Researcher: An arginine on a target helix stands out at this site, hydrogen-bonded to the backbone of a nanobody's CDR3 loop. The target is a Roadblock/LC7 domain-containing protein from Staphylothermus.

Target sequence: MSTGFAVAVIDDQGRVIDYSAPINMSFDTLREAIRLGYDMFRMINVIVKEIGYEKPRNITVKMNNYEITVFSRGSKIIVVIFSNEELIPATMNISKATMET

Starting nanobody: QVQLQESGGGLVQAGGSLRLSCAASGRTFSINGMGWFRQAPGTEREFVAAILWSSGVTYYADSVKGRFTISIDKAKNTVYLQMNSLKPEDTAVYYCAAYELLPGDGSTRYWGQGTQVTVSS

Backbone model:
Amino acid sequence: MSTGFAVAVIDDQGRVIDYSAPINMSFDTLREAIRLGYDMFRMINVIVKEIGYEKPRNITVKMNNYEITVFSRGSKIIVVIFSNEELIPATMNISKATMET
Amino acid sequence: QVQLQESGGGLVQAGGSLRLSCAASGRTFSINGMGWFRQAPGTEREFVAAILWSSGVTYYADSVKGRFTISIDKAKNTVYLQMNSLKPEDTAVYYCAAYELLPGDGSTRYWGQGTQVTVSS
Repeated sequence: MSTGFAVAVIDDQGRVIDYSAPINMSFDTLREAIRLGYDMFRMINVIVKEIGYEKPRNITVKMNNYEITVFSRGSKIIVVIFSNEELIPATMNISKATMET
Repeated sequence: QVQLQESGGGLVQAGGSLRLSCAASGRTFSINGMGWFRQAPGTEREFVAAILWSSGVTYYADSVKGRFTISIDKAKNTVYLQMNSLKPEDTAVYYCAAYELLPGDGSTRYWGQGTQVTVSS
């Protein structure tokens, strides 16, 4: 299955402990998208608590060049980044670090 | 570590408008969001509005939606609250808040000193 996406696994300290990214995705793009998705997910959880709403299961942010989906699994936060452009799938050191629950 | 200074409060007639400002100083690079709360005498402090610093996403309490607008000026480290169609029930001390995320699920809030808003009939 061809994929144009990146995945990052973030621990409870905010550190990226694993990732898989398309070969032609720049590191700056990957880092920016991960930081944005993580920060938004954390802040939304703080704000919904202020107004008495339940925490969302996931969030999705659509941007001009890519779409970011963020969710938690256990103590980990998973960031999935879909590109609007075709990307070359990466097979570095990541198997399927995706949405299995 | 973060100091917050509100301004712009005052007396206004019902139906009027007022704009609050809150300037942040100190370690402002650690701020992940800013917002406004208010407290009327004899009540608990209640959430009014918030804005995420990097994305600009906004949130409003139901009681102020459509009347209040939160915004930021990143160059001045300042958050604003534009209050339109003011009602007597909006009378309160308005507090600026800043949010800093901590590792794990924790967060810290910084508070300003508050600015009085009084809406007369």

Numbering is sequential along each chain, not an antibody scheme. How do the two meet?

Modeller: That arginine is the target's Arg42. Nearby, its Met40, Met43, Val46, Ile47 and Ile51 form a hydrophobic patch that the nanobody covers with CDR and framework side chains, and its Glu50 supplies a negative charge. All structures and binding effects here are computational estimates that only experiments could confirm.

Researcher: What does Gly33Ile+Leu101Phe do to the nanobody? Gly33 in CDR1 grazes the target's Met43, and Leu101 in CDR3 rests on Arg42 and Met43.

Modeller: It ranks far below the starting design, which remains the current lead. No reliable binding pose emerges. A branched side chain may not fit where glycine had none, but this variant cannot separate the two substitutions.

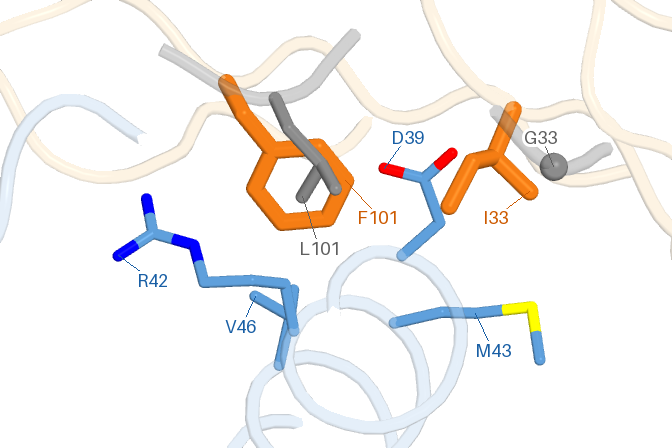
Gly33Ile+Leu101Phe near target Asp39, Arg42, Met43 and Val46, with old side chains in gray, new ones in orange and target residues in blue. Throughout, dashed lines are the polar contacts of just the one model drawn; the text counts only contacts that most of the models share.

Researcher: Leu52 in CDR2 lies against the target's Met40 and Met43. What about Leu52Met?

Modeller: Predicted binding is reduced, and the placement becomes uncertain. Methionine is also hydrophobic, but longer and more flexible, so leucine's compact, branched shape may matter here.

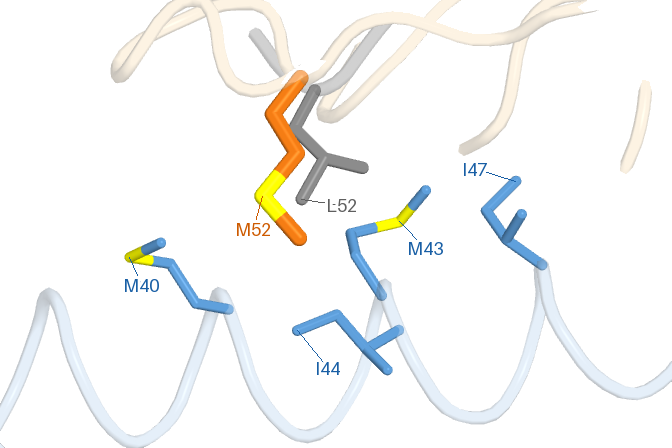
Leu52Met beside target Met40, Met43, Ile44 and Ile47.

Researcher: And Leu52Tyr+Leu101Gln? That replaces both leucines touching the target's Met43.

Modeller: It is a much poorer predicted binder, without a dependable pose. Both substitutions bring polar groups toward a greasy surface, and tyrosine adds bulk. Either could be responsible.

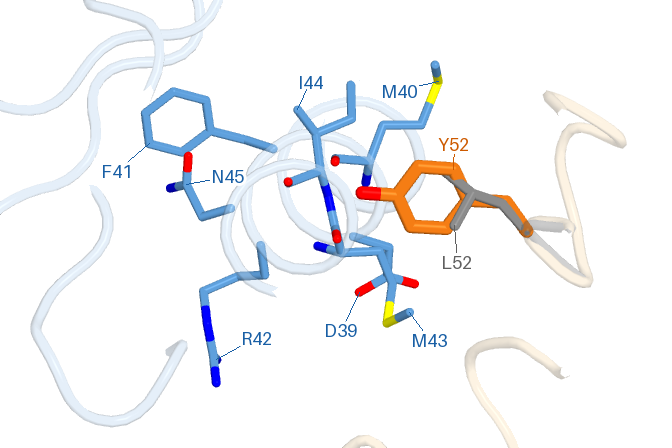
Leu52Tyr, with the variant laid onto the earlier pose, near target Asp39, Met40 and Met43.

Researcher: Pro103 in CDR3 leans on Gln13, in a target loop. How does Pro103Val fare?

Modeller: It ranks far lower, and the complex is no longer well defined. Proline restricts the backbone, so it probably shapes the stretch of CDR3 that hydrogen-bonds to the target's Asp12 and Arg42. Valine is similar in size but lacks that constraint.

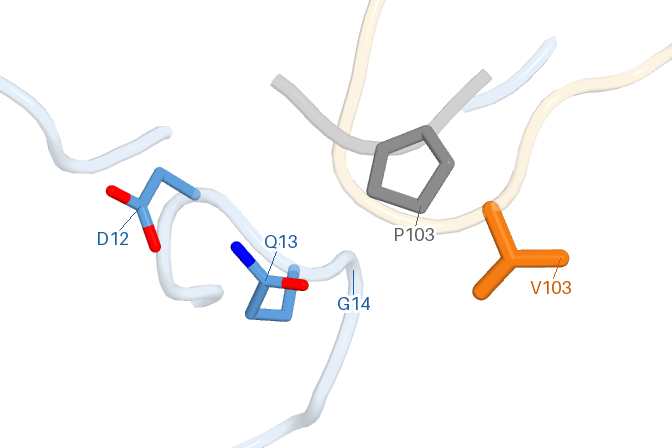
Pro103Val, overlaid on the earlier pose, beside target Asp12, Gln13 and Gly14.

Researcher: Tyr99 in CDR3 contacts the target's Met43, Val46 and Ile47 and hydrogen-bonds to Glu50. What happens with Tyr99Phe?

Modeller: Predicted binding is essentially unchanged, so the starting design stays. Phe99 keeps Met43 and Val46 but loses Ile47 and the hydrogen bond. The pose shifts: the binder's Phe37 reaches Ile51, Leu52 reaches Asp39, and Tyr59 hydrogen-bonds to the Met40 backbone, while Leu101 leaves Met43. These gains and losses may cancel.

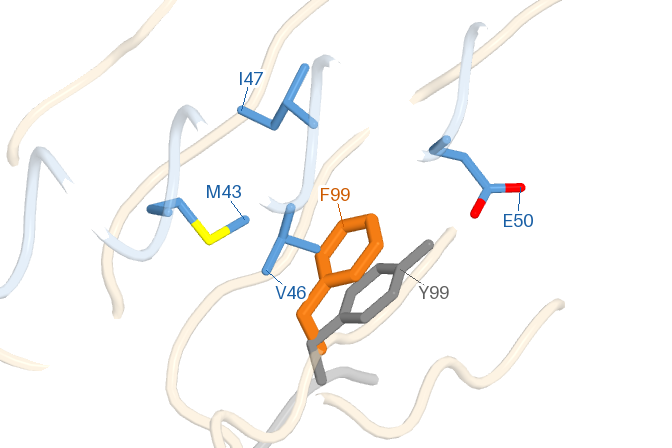
Tyr99Phe with target Met43, Val46, Ile47 and Glu50.

Researcher: Val57 in CDR2 only brushes the target's Met40. What about Val57Phe?

Modeller: It ranks level with the current lead and is not kept. The ring finds no consistent partner on the target, so in this pose its extra surface seems to go unused.

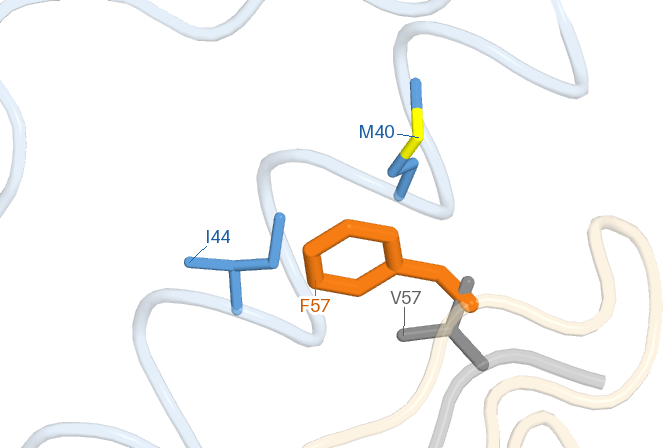
Val57Phe near target Met40 and Ile44.

Researcher: Tyr59, also in CDR2, sits on the target's Ile47. How does Tyr59Trp compare?

Modeller: It performs about the same in silico, leaving the current lead in place. Trp59 lies on Met40 and Ile44 instead, while the binder's Phe37 picks up Ile47 and Ile51 and Val57 meets Leu36. The hydrophobic contact appears to be rearranged without net benefit.

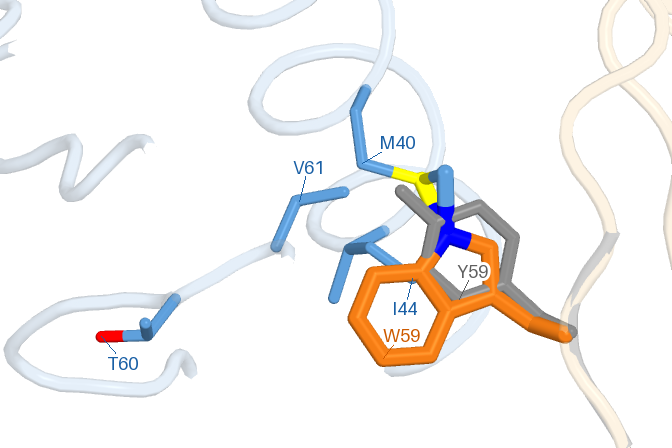
Tyr59Trp, with the old binder laid onto the new pose, near target Met40, Ile44, Thr60 and Val61.

Researcher: Consider Gly33Ala+Gly106Leu. Gly33 is at the edge of the target's Met43, and the backbone of Gly106 in CDR3 hydrogen-bonds to Arg42.

Modeller: The variant underperforms in silico and has no trustworthy pose. Both variants that give position 33 a side chain rank lower, which could mean space is tight there. Each carries a second substitution, though, and leucine might instead disturb the loop around Arg42.

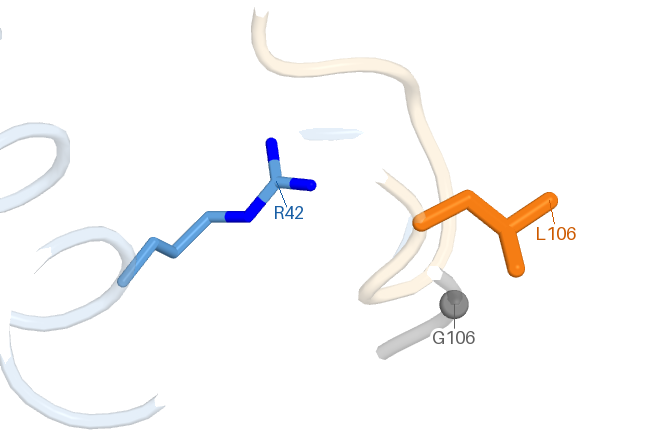
Gly106Leu beside target Arg42.

Researcher: What about Val57Phe+Tyr99Phe together? Val57 skims the target's Met40, and Tyr99 has its hydrophobic contacts and its bond to Glu50.

Modeller: This is a far better predicted binder and becomes the current lead. The pose shifts, with the same gains and loss elsewhere as for Tyr99Phe alone, and Phe99 lies against Met43, Val46 and Glu50. Phe57 now settles onto Met40 and Val61, a target strand residue. Neither substitution helps alone, so I infer that removing the hydroxyl repositions the nanobody and gives the ring at 57 a surface to cover.

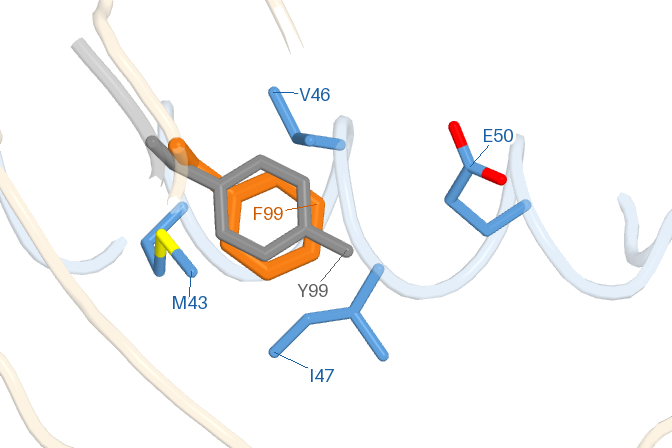
Tyr99Phe among target Met43, Val46, Ile47 and Glu50.

Researcher: On that new lead, what does Gly104Pro do? The Gly104 backbone in CDR3 hydrogen-bonds to the target's Arg42 and to the backbone of Asp12.

Modeller: It ranks lower. Pro104 retains the Arg42 bond but merely rests against Asp12. Proline has no amide hydrogen to donate, which likely explains the lost bond. The binder's Ser107 gains contact with Val46, and its Arg109 is no longer close to the target's like-charged Lys49, but apparently neither compensates.

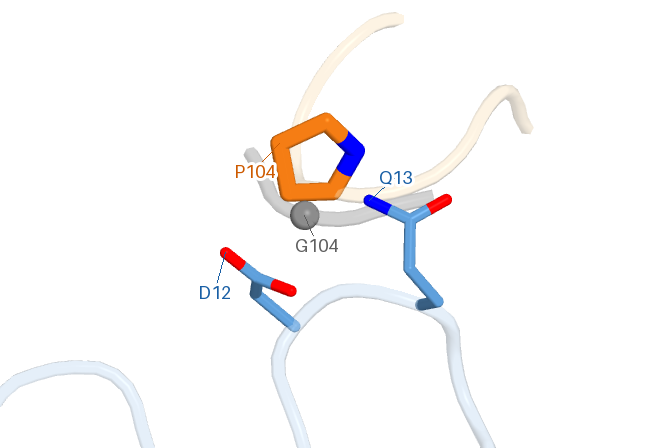
Gly104Pro beside target Asp12 and Gln13.

Researcher: And Phe99Ser+Leu101Asn? Phe99 covers the target's Met43, Val46 and Glu50, and Leu101 now touches just Arg42.

Modeller: Predicted binding is greatly reduced, with no settled pose. Small polar side chains would leave the hydrophobic face of the helix poorly covered, although the effect cannot be divided between them.

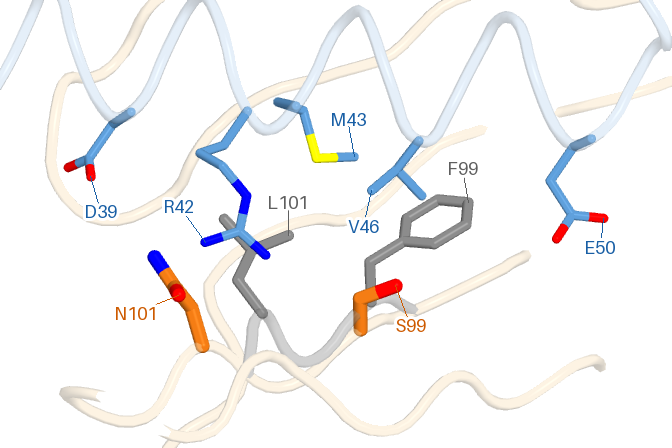
Phe99Ser+Leu101Asn, overlaid on the earlier pose, near target Asp39, Arg42, Met43, Val46 and Glu50.

Researcher: Arg109 in CDR3 packs against the target's Glu50 and forms a salt bridge with it, but also sits near the positive Lys49. What about Arg109Tyr?

Modeller: It underperforms by a wide margin in silico, and the nanobody cannot be placed reliably. Tyrosine removes any repulsion from Lys49 but also the salt bridge, which suggests that pairing with Glu50 matters more.

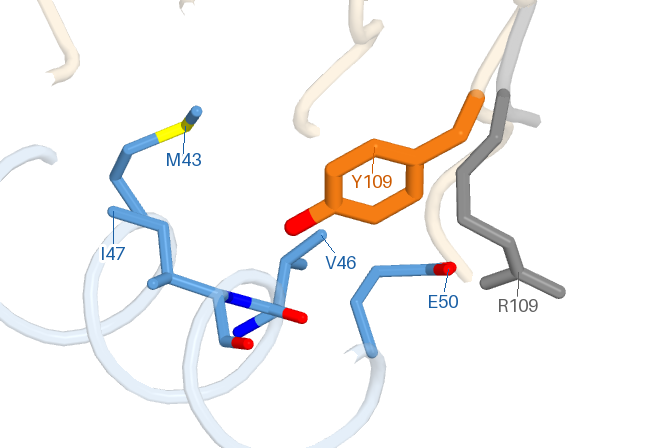
Arg109Tyr, overlaid on the earlier pose, near target Met43, Val46, Ile47 and Glu50.

Researcher: Gly106 reaches the target's Arg42 through its backbone. How does Gly106Ser do?

Modeller: Predicted binding is about the same, and the current lead stands. Ser106 preserves that hydrogen bond, and the binder's Arg109 is no longer close to Lys49. A small side chain seems tolerated because the backbone does the work.

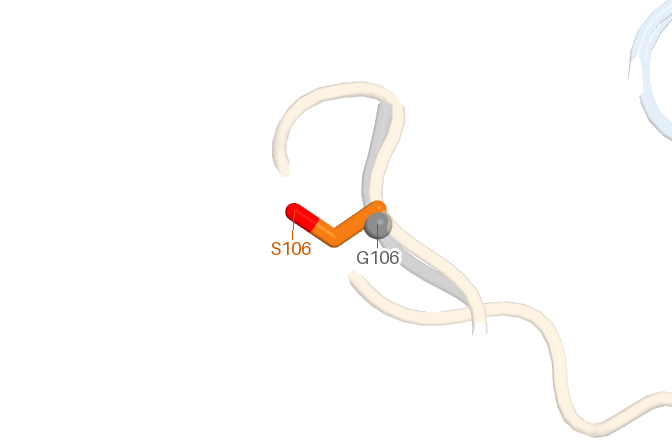
Gly106Ser, with no target residue close enough to be drawn.

Researcher: Leu101 lies along the target's Arg42. What happens with Leu101Val?

Modeller: The variant ranks much lower and yields no convincing pose. Valine is still hydrophobic but shorter, and branches next to the backbone. It may fail to reach the target helix.

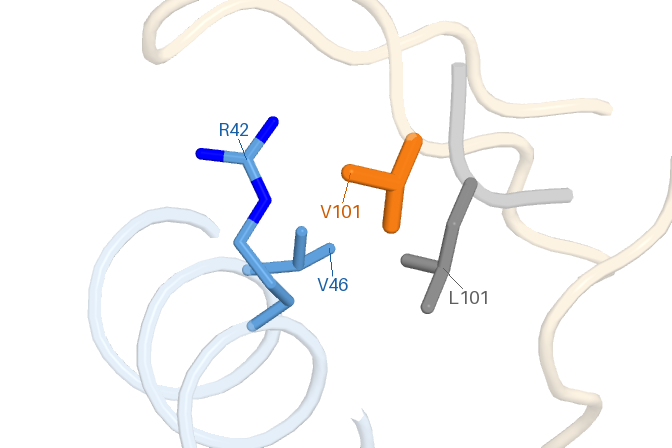
Leu101Val near target Arg42 and Val46.

Researcher: What about Phe99Leu, at the ring that covers the target's Met43, Val46 and Glu50?

Modeller: It is a far poorer predicted binder, and its position on the target is unresolved. Tyrosine and phenylalanine both support a pose here, so the position seems to need a broad aromatic ring, beyond hydrophobicity alone.

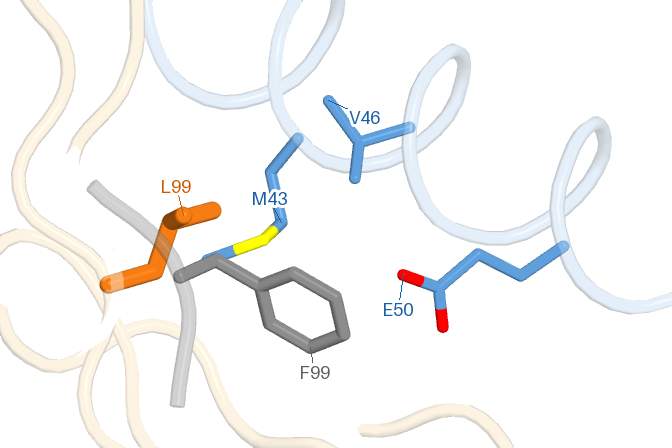
Phe99Leu with target Met43, Val46 and Glu50.

Researcher: Pro103 still contacts the target's Gln13. How does Pro103Leu compare?

Modeller: Predicted binding is sharply reduced, with no dependable pose. Valine and leucine give the same result despite their different sizes, which supports the idea that proline's hold on the backbone is what counts.

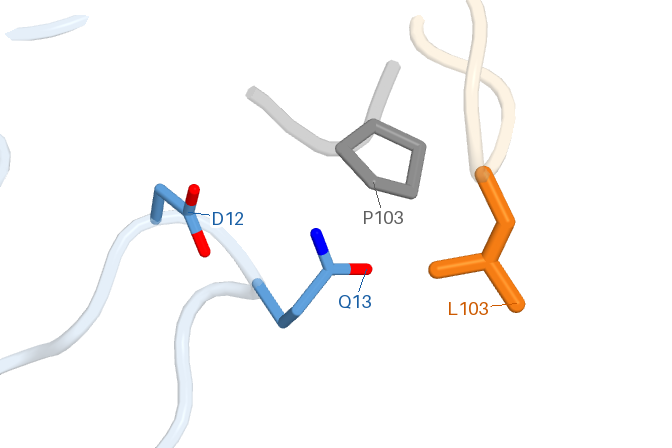
Pro103Leu, overlaid on the earlier pose, beside target Asp12 and Gln13.

Researcher: And Leu52Phe+Pro103Arg? Leu52 now touches the target's Asp39, Met40 and Met43, while Pro103 meets Gln13.

Modeller: It ranks far below the current lead, and no clear complex emerges. Losing the proline could be enough, given the single substitutions there, so this says little about phenylalanine at 52.

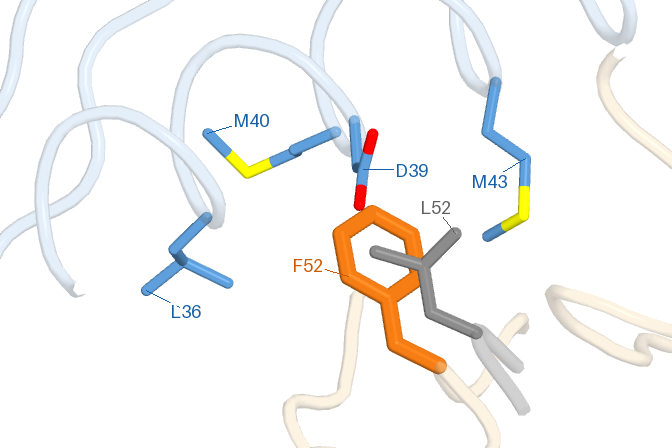
Leu52Phe near target Leu36, Asp39, Met40 and Met43.

Researcher: What does Leu101Phe do on its own, where the leucine touches the target's Arg42?

Modeller: It outperforms the current lead in silico and takes its place. Phe101 spans Asp39, Arg42, Met43 and Val46, restoring the Met43 contact lost when the pose shifted. The larger ring probably covers more of the helix, and an aromatic face suits arginine's flat, charged end. The earlier result with Gly33Ile+Leu101Phe may therefore reflect the isoleucine, though the background also differs.

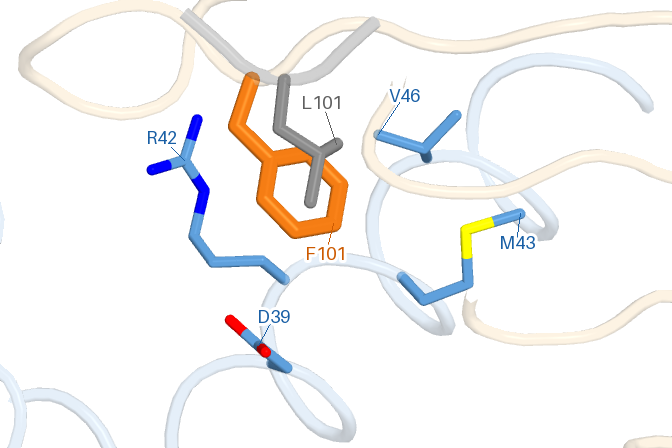
Leu101Phe with target Asp39, Arg42, Met43 and Val46.

Researcher: Which design is best overall?

Modeller: The one carrying Val57Phe+Tyr99Phe+Leu101Phe. It is a far better predicted binder than the start, with a confidently modelled interface.

Final nanobody: QVQLQESGGGLVQAGGSLRLSCAASGRTFSINGMGWFRQAPGTEREFVAAILWSSGFTYYADSVKGRFTISIDKAKNTVYLQMNSLKPEDTAVYYCAAFEFLPGDGSTRYWGQGTQVTVSS

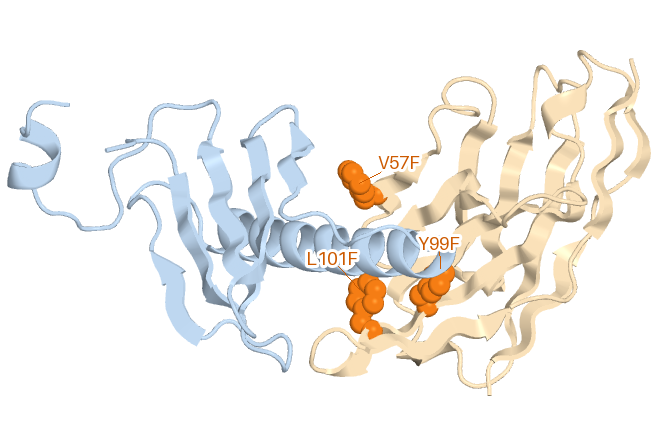
The final complex, with the target pale blue, the binder pale orange and side chains that differ from the start as orange spheres.

Researcher: What does this target want from a binder?

Modeller: The predictions favor broad hydrophobic cover of its helix. The binder's Phe99 and Phe101 share the target's Met43 and Val46, while Phe57 covers Leu36, Met40 and Val61. The rings at 57 and 99 help only as a pair. Leu52 fits against Asp39, Met40 and Met43, and Tyr59 lies on Met43, Ile44 and Ile47 while bonding to the Met40 backbone. Framework Phe37 and Phe47 extend the cover to Ile51.

They also favor keeping the polar contacts around that patch. With Pro103 probably setting the loop's shape, the backbones of the binder's Leu102, Gly104 and Gly106 engage Arg42, and Gly104 also bonds to Asp12. The binder's Arg109 and Arg45 form salt bridges with the target's Glu50, and its Asp105 with Lys55.

Tryptophan at 59 and serine at 106 are tolerated. The predictions argue against smaller side chains at 99 or 101, methionine at 52, replacing Pro103, proline at 104 and tyrosine in place of Arg109. Polar residues over the hydrophobic patch and side chains at 33 also look unfavorable, but that evidence comes only from paired substitutions.